# A nanobody against a RelE/ParE family toxin

How does a protein grip a site that mixes exposed backbone, charged side chains and a little hydrophobic surface? That is the problem posed by this bacterial RelE/ParE family toxin, from a type II toxin-antitoxin system, where a glycine-containing loop lies beside a strand. Every structure and binding outcome here is a computational prediction rather than a measurement.

The target: MTYSVSIKQSAAKAIDKLPREDRLRIITAIDQLKINPIAGSVLKGEFSGLRRIRIGSYRVVYEVQEQKLVVLVVRIGHRREVYR

The starting nanobody: QVQLQESGGGLVQPGGSLRLSCAASGFTPSYYRGRWYRQAPGEEREFVAFINWRDGSTNYADSVKGRFTISRDNGKNTLYLQMNSLKPEDTAVYFCVASKTFENKSWGQGTQVTVSS

Modelled complex:
């Protein structure tokens, strides 16, 4: 089965603020999660249950919703800011 | 929809143990994530433990690793927190949390744990 991707509105707004080249790389990486939703590393602590992928200095934080076959992107941002 | 009821809190001496229970209704265990949080007076809620209902994987706050164990019983829709080697710093109201998604958490009302000599 193939997952669909959903992007939380705040994460979509964060993408729009990025330079075009970074935005395109991030969108491409997110699309690959449809095929491999577990590609990202698991997060711990307060962010348990979420995963992240790294694109340069940026991070995409997402949740795999197995019962819905959805990858929900919850945060996108610079590594120093995305976990705040 | 999802209703959570914690139990098992109480007064215990340092070094003692307690087991908290959280009875859940309105969801299937295979599709939910379980968490425990705690809140001491005047402080913000603090993450304690996480379990994925589906595969049983767990994660813990550093302050409780090796002392606390989260577990589940799918037959009873119950989430547990076994707390060993309790310290005064563990004194707090403990909340059971269940969710299908990170953002849609359902919270219990809490159970008091007091660790005091």
């Amino acid at each position: 089965m193939t997952y669909s991707v959903s992007i939380k509105q705040s994460a979509a707004k964060a993408i729009d603020k990025l330079p075009r080249e970074d935005r395109l790389r991030i969108i491409t990486a997110i699309d690959q999660l449809k095929i491999n939703p577990i590609a990202g590393s698991v997060l711990k602590g307060e962010f348990s249950g979420l995963r992240r992928i790294r694109i340069g200095s940026y991070r995409v934080v997402y949740e795999v919703q197995e019962q819905k076959l959805v990858v929900l992107v919850v945060r996108i941002g610079h590594r120093r800011e995305v976990y705040r | 929809q999802v209703q959570l009821q914690e139990s098992g809190g109480g007064l215990v001496q340092p070094g003692g143990s307690l087991r908290l229970s959280c009875a859940a209704s309105g969801f299937t265990p295979s599709y939910y994530r379980g968490r425990w949080y705690r809140q001491a007076p005047g402080e913000e809620r603090e993450f304690v433990a996480f379990i994925n209902w589906r595969d049983g994987s767990t994660n813990y706050a550093d302050s409780v690793k090796g002392r606390f164990t989260i577990s589940r019983d799918n037959g009873k829709n119950t989430l547990y927190l076994q707390m060993n080697s309790l310290k005064p710093e563990d004194t707090a109201v403990y909340f059971c949390v269940a969710s299908k998604t990170f953002e849609n958490k359902s919270w219990g009302q809490g159970t008091q744990v007091t660790v005091s000599s």

Residues are numbered sequentially along each chain, without an antibody numbering scheme. Each mutant is made from the best design so far and compared with it.

## The face over the target's loop

What does R33Y do in the binder's CDR1? The mutant ranks better and is carried forward. Arg33 forms a salt bridge with the target's Glu63, whereas Tyr33 packs on target Gly49, and binder Asn59 gains a hydrogen bond to the target's Gly45 backbone. Glycine's lack of a side chain probably lets the ring lie close.

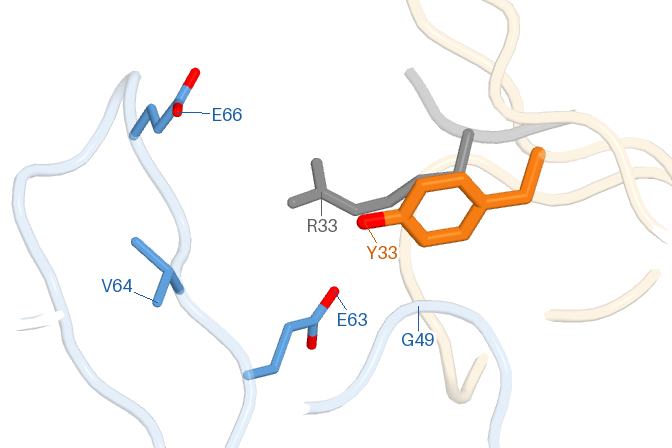
R33Y near target Gly49 and Glu63, with the old side chain gray, the new one orange and target residues blue. In every panel, a dashed line is a polar contact in that particular model; the text follows the consensus of the predictions, so the two can differ.

How does F50S fare in CDR2? It brings a large predicted loss. Phe50 rests against the target's Ser48 and Gly49, and with serine no reliable complex emerges. A small polar group presumably cannot replace that broad surface.

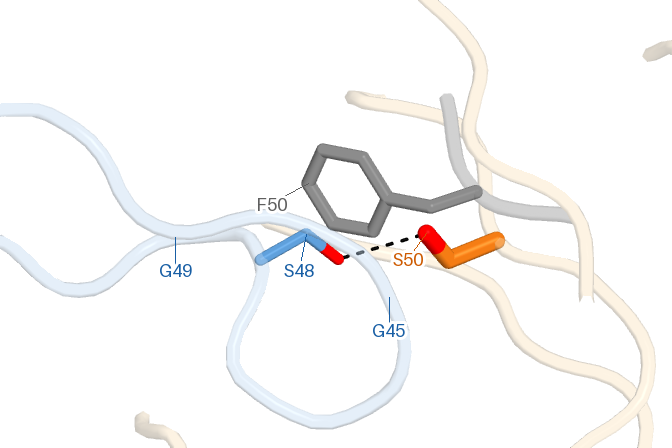
F50S beside target Gly45, Ser48 and Gly49.

And N59K, at the far end of CDR2? This mutant ranks far lower. Asn59 packs on the target's Lys44 and hydrogen-bonds to its Ser48 and Gly45 backbone. Lysine leaves the binding position uncertain, perhaps because it is longer and brings positive charge toward Lys44.

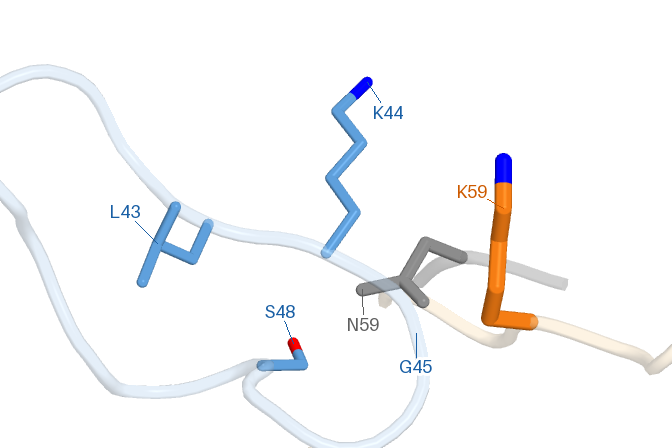
N59K beside target Lys44, Gly45 and Ser48.

What about R35L/F50Y, in CDR1 and CDR2? The pair ranks far worse, with no dependable placement on the target. Leucine cannot make Arg35's hydrogen bond to the target's Ser48 backbone, and tyrosine adds a hydroxyl to the ring that covers Ser48 and Gly49. Either could be responsible.

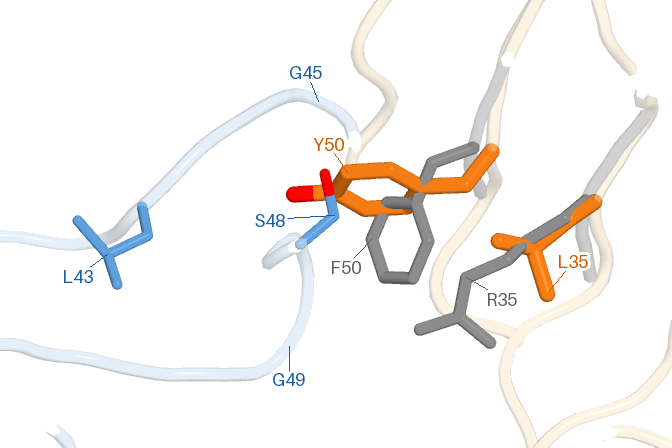
R35L/F50Y laid onto the earlier design's pose, near target Ser48 and Gly49.

## CDR3 and the target's hydrophobic patch

What happens with F102Y? The modelled interaction gets stronger, and the swap is kept. Like phenylalanine, Tyr102 packs on the target's Phe47 and Leu50 and makes a backbone hydrogen bond to its Glu63. It adds a hydrogen bond to the target's Glu46 backbone, so the hydroxyl seems to find a partner without sacrificing any packing.

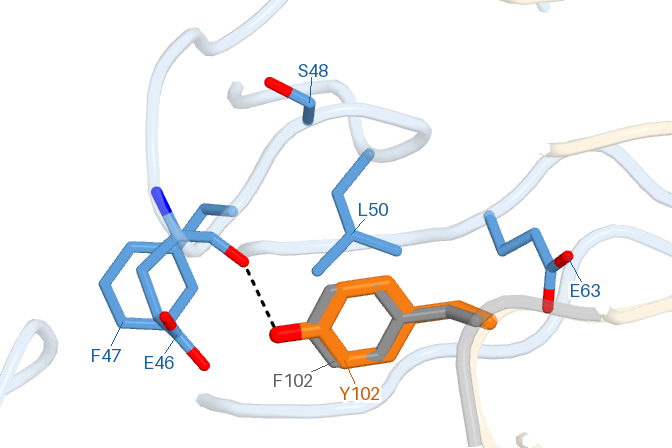
F102Y among target Glu46, Phe47, Leu50 and Glu63.

Where does Y102V leave the design? It is expected to be a much weaker binder, and the model cannot settle on an arrangement. Valine is hydrophobic, but probably too short to cover the target's Phe47 and Leu50, and it has no hydroxyl for the Glu46 backbone.

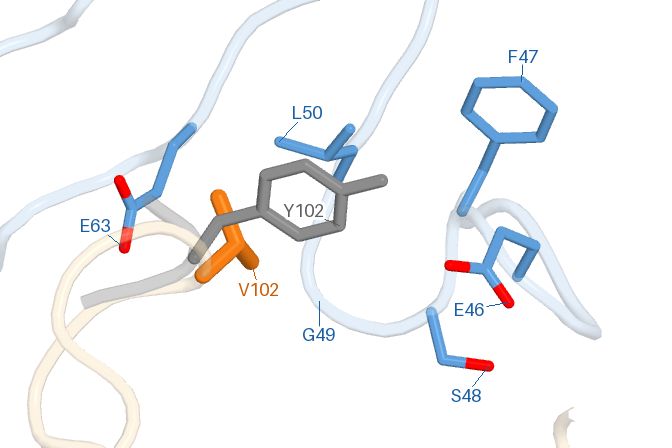
Y102V among target Glu46, Phe47, Leu50 and Glu63.

## Around the rim and across the loop

What follows from Y32L in CDR1? It gives a predicted gain and joins the best design so far. Tyr32 packs on and hydrogen-bonds to the target's Gln67, while Leu32 has no lasting contact with the target. The contacts do not explain this improvement.

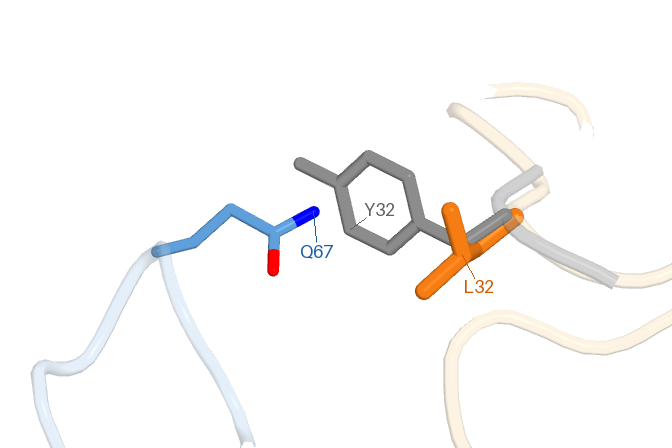
Y32L near target Gln67.

How does N59T compare? It ranks far lower. Threonine keeps the packing on target Lys44 and the hydrogen bond to Ser48, but loses the bond to the Gly45 backbone. Its short, branched side chain may be unable to bridge both points on the loop.

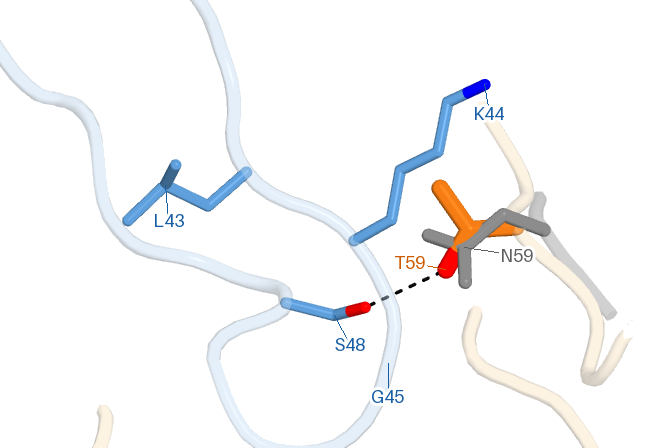
N59T beside target Lys44, Gly45 and Ser48.

What is the effect of E103D in CDR3? The predicted loss is large. Yet both glutamate and aspartate pack on the target's Lys8 and form a salt bridge with it, so the contacts offer no explanation. Possibly the shorter acid reaches its partner only under strain.

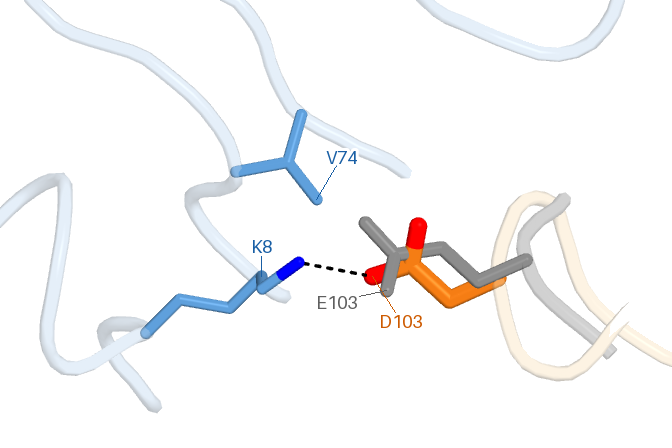
E103D near target Lys8 and Val74.

Then what of F50G? The mutant ranks far worse and has no trustworthy docked structure. Glycine removes the whole side chain that lies on the target's Ser48 and Gly49, which again suggests that this spot needs covering.

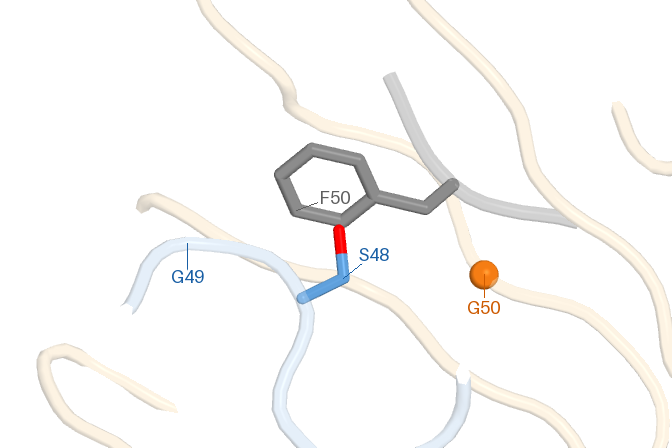
F50G beside target Ser48 and Gly49.

How does Y102W perform? It ranks about the same, so tyrosine stays. Tryptophan preserves tyrosine's contacts, adds a hydrogen bond to the target's Ser48 backbone and reaches its Val74. There is evidently room for a larger ring, though the extra contacts bring no predicted benefit.

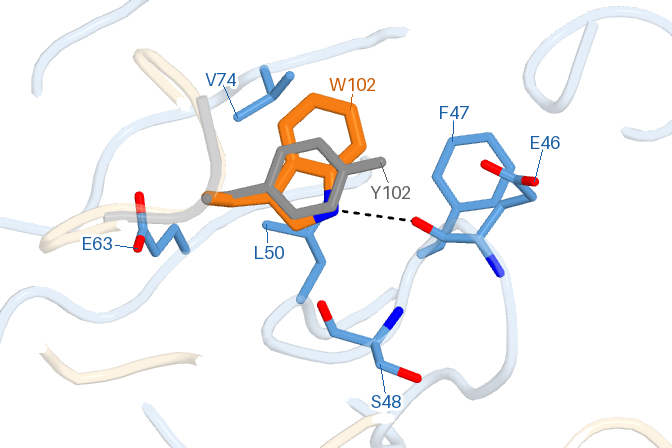
Y102W among target Glu46, Phe47, Ser48, Leu50 and Val74.

## CDR1 and CDR2, from strand to loop

What comes of Y31I/L32S? The mutant ranks higher, and both swaps are retained. Neither old residue touches the target consistently. Now Ile31 grazes the target's Gln67, Ser32 hydrogen-bonds to it, and binder Tyr33 gains packing on target Glu63. A small hydroxyl plausibly suits the glutamine's amide, but neither swap can be credited alone.

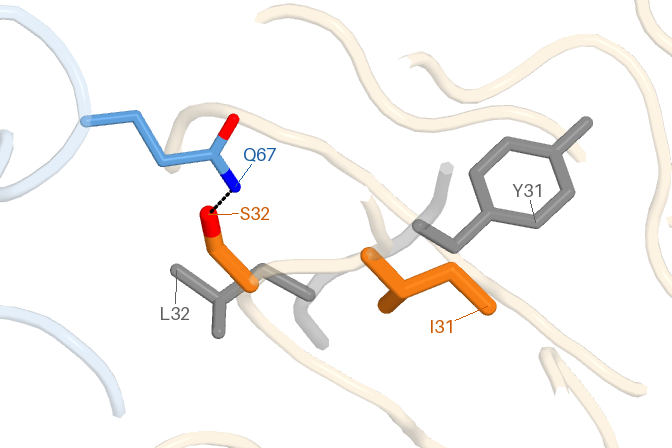
Y31I/L32S near target Gln67.

What does Y33L change? The modelled interaction gets much weaker. By now Tyr33 packs on the target's Gly49 and Glu63 and hydrogen-bonds to both, at Gly49 through the backbone. Leucine only brushes Glu63, apparently lacking the reach and polarity to link loop and strand. Elsewhere, binder Arg54 gains packing on target Gln67, while Glu103 loses its packing on target Lys8.

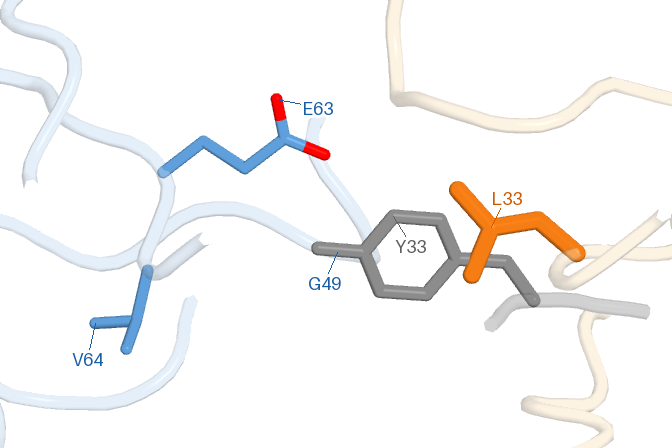
Y33L near target Gly49, Glu63 and Val64.

How do the CDR2 swaps R54Y/N59D turn out? Together they rank worse. Tyr54 still packs on the target's Glu66 but gives up arginine's salt bridge, while Asp59 keeps all of asparagine's contacts. Binder Glu103 also stops packing on target Lys8. The lost charge pair is a plausible cause, though neither swap is tested alone.

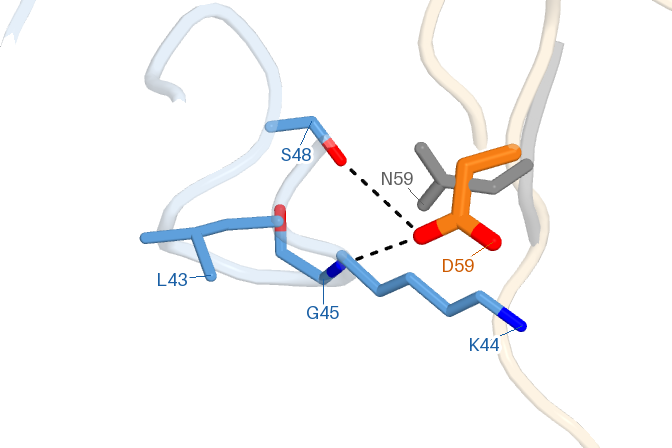
N59D beside target Lys44, Gly45 and Ser48.

What does the model make of F50P? This mutant ranks far lower. Proline touches the target's Ser48 but no longer its Gly49. Binder Tyr33 shifts onto Ser48, losing both hydrogen bonds and its packing on target Glu63, while the binder's own Phe47 gains packing on target Glu46. The ring of Phe50 may therefore help position Tyr33 as well as cover the loop.

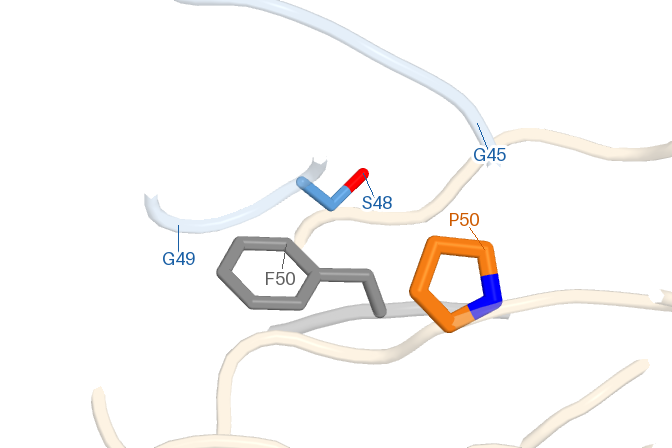
F50P beside target Gly45, Ser48 and Gly49.

What happens when S32Y restores the starting residue? A weaker binder is expected. Tyrosine packs on the target's Gln67 without serine's hydrogen bond, and neighboring Tyr33 loses its bond to the target's Gly49 backbone. Since leucine also outranks tyrosine here, the large ring may disturb how CDR1 sits.

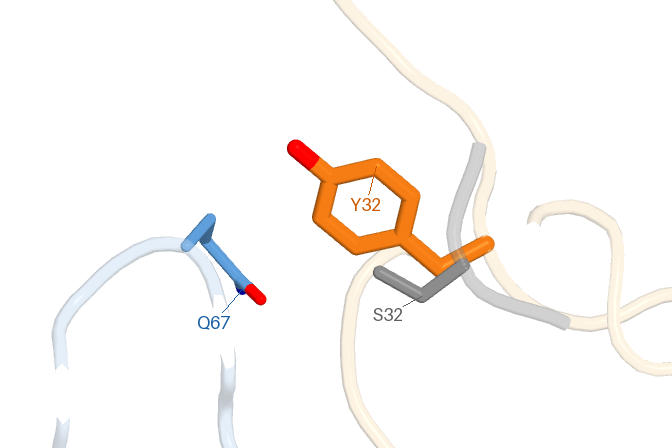
S32Y near target Gln67.

And R35I, in the same CDR? The result is a large predicted loss. Isoleucine makes no stable target contact in place of arginine's hydrogen bond to the Ser48 backbone. The binder's framework Tyr37 also loses its hydrogen bond and packing with target Glu46. A long donor seems necessary, which fits the earlier mutant containing R35L.

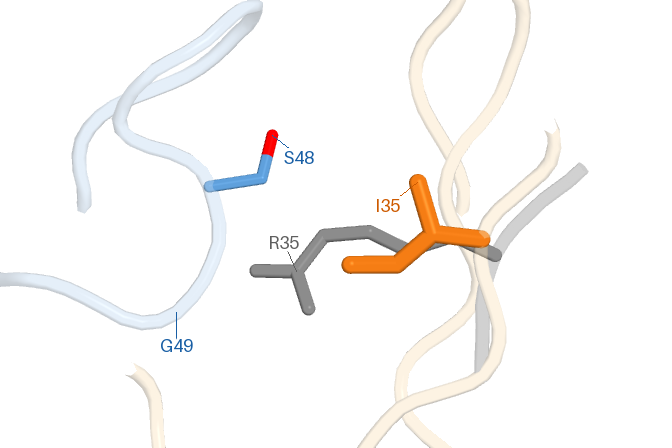
R35I near target Ser48 and Gly49.

How does N59S fare in CDR2? It ranks worse. Serine keeps both hydrogen bonds, to the target's Gly45 backbone and Ser48, but no longer packs on its Lys44. That may be why it loses less than threonine while still falling short of asparagine.

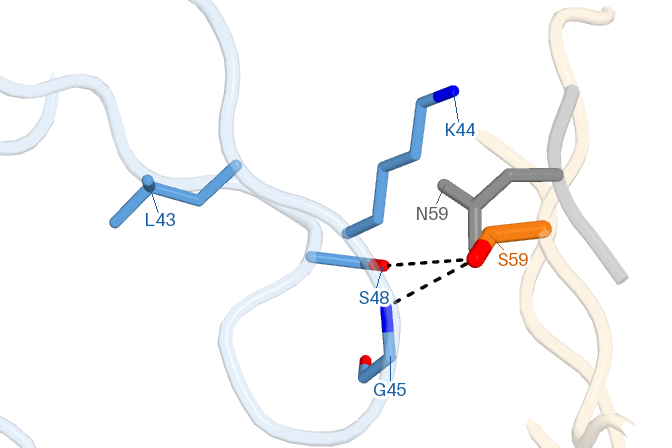
N59S beside target Lys44, Gly45 and Ser48.

## The interface as a whole

The best design overall differs from the start by Y31I/Y32S/R33Y/F102Y. It ranks far better than the starting nanobody, and its predicted interface is moderately confident.

Its sequence: QVQLQESGGGLVQPGGSLRLSCAASGFTPSISYGRWYRQAPGEEREFVAFINWRDGSTNYADSVKGRFTISRDNGKNTLYLQMNSLKPEDTAVYFCVASKTYENKSWGQGTQVTVSS

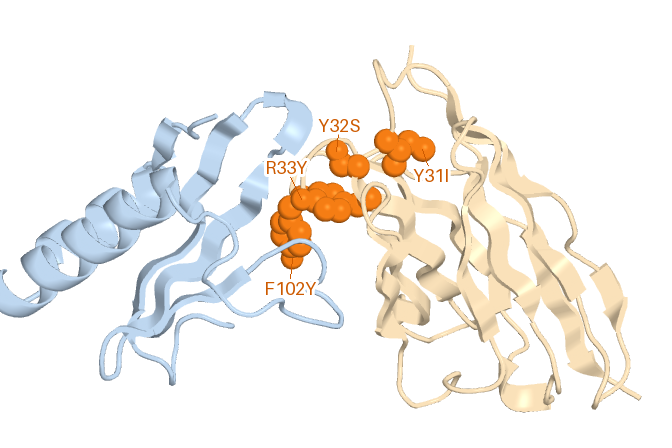
The whole final complex, with the target pale blue, the binder pale orange and side chains that differ from the start as orange spheres.

So what does this target want? The predictions favor aromatic rings against its loop, together with hydrogen bonds to the exposed backbone. On the binder, that means Phe50 over target Ser48 and Gly49, Tyr33 linking target Gly49 to Glu63, and tyrosine or tryptophan at 102 on target Phe47 and Leu50. Arg35 supplies a long donor to the target's Ser48 backbone, and Asn59 bridges its Gly45 and Ser48 while packing on Lys44.

At the rim, the predictions favor Glu103 opposite target Lys8 and, less certainly, Arg54 opposite target Glu66 and Ser32, alongside Ile31, near target Gln67. They argue against small or aliphatic replacements for the three rings, an aliphatic residue at 35, tyrosine at 32, and lysine, threonine or serine at 59. They also disfavor shortening Glu103, even when its charge and contacts survive.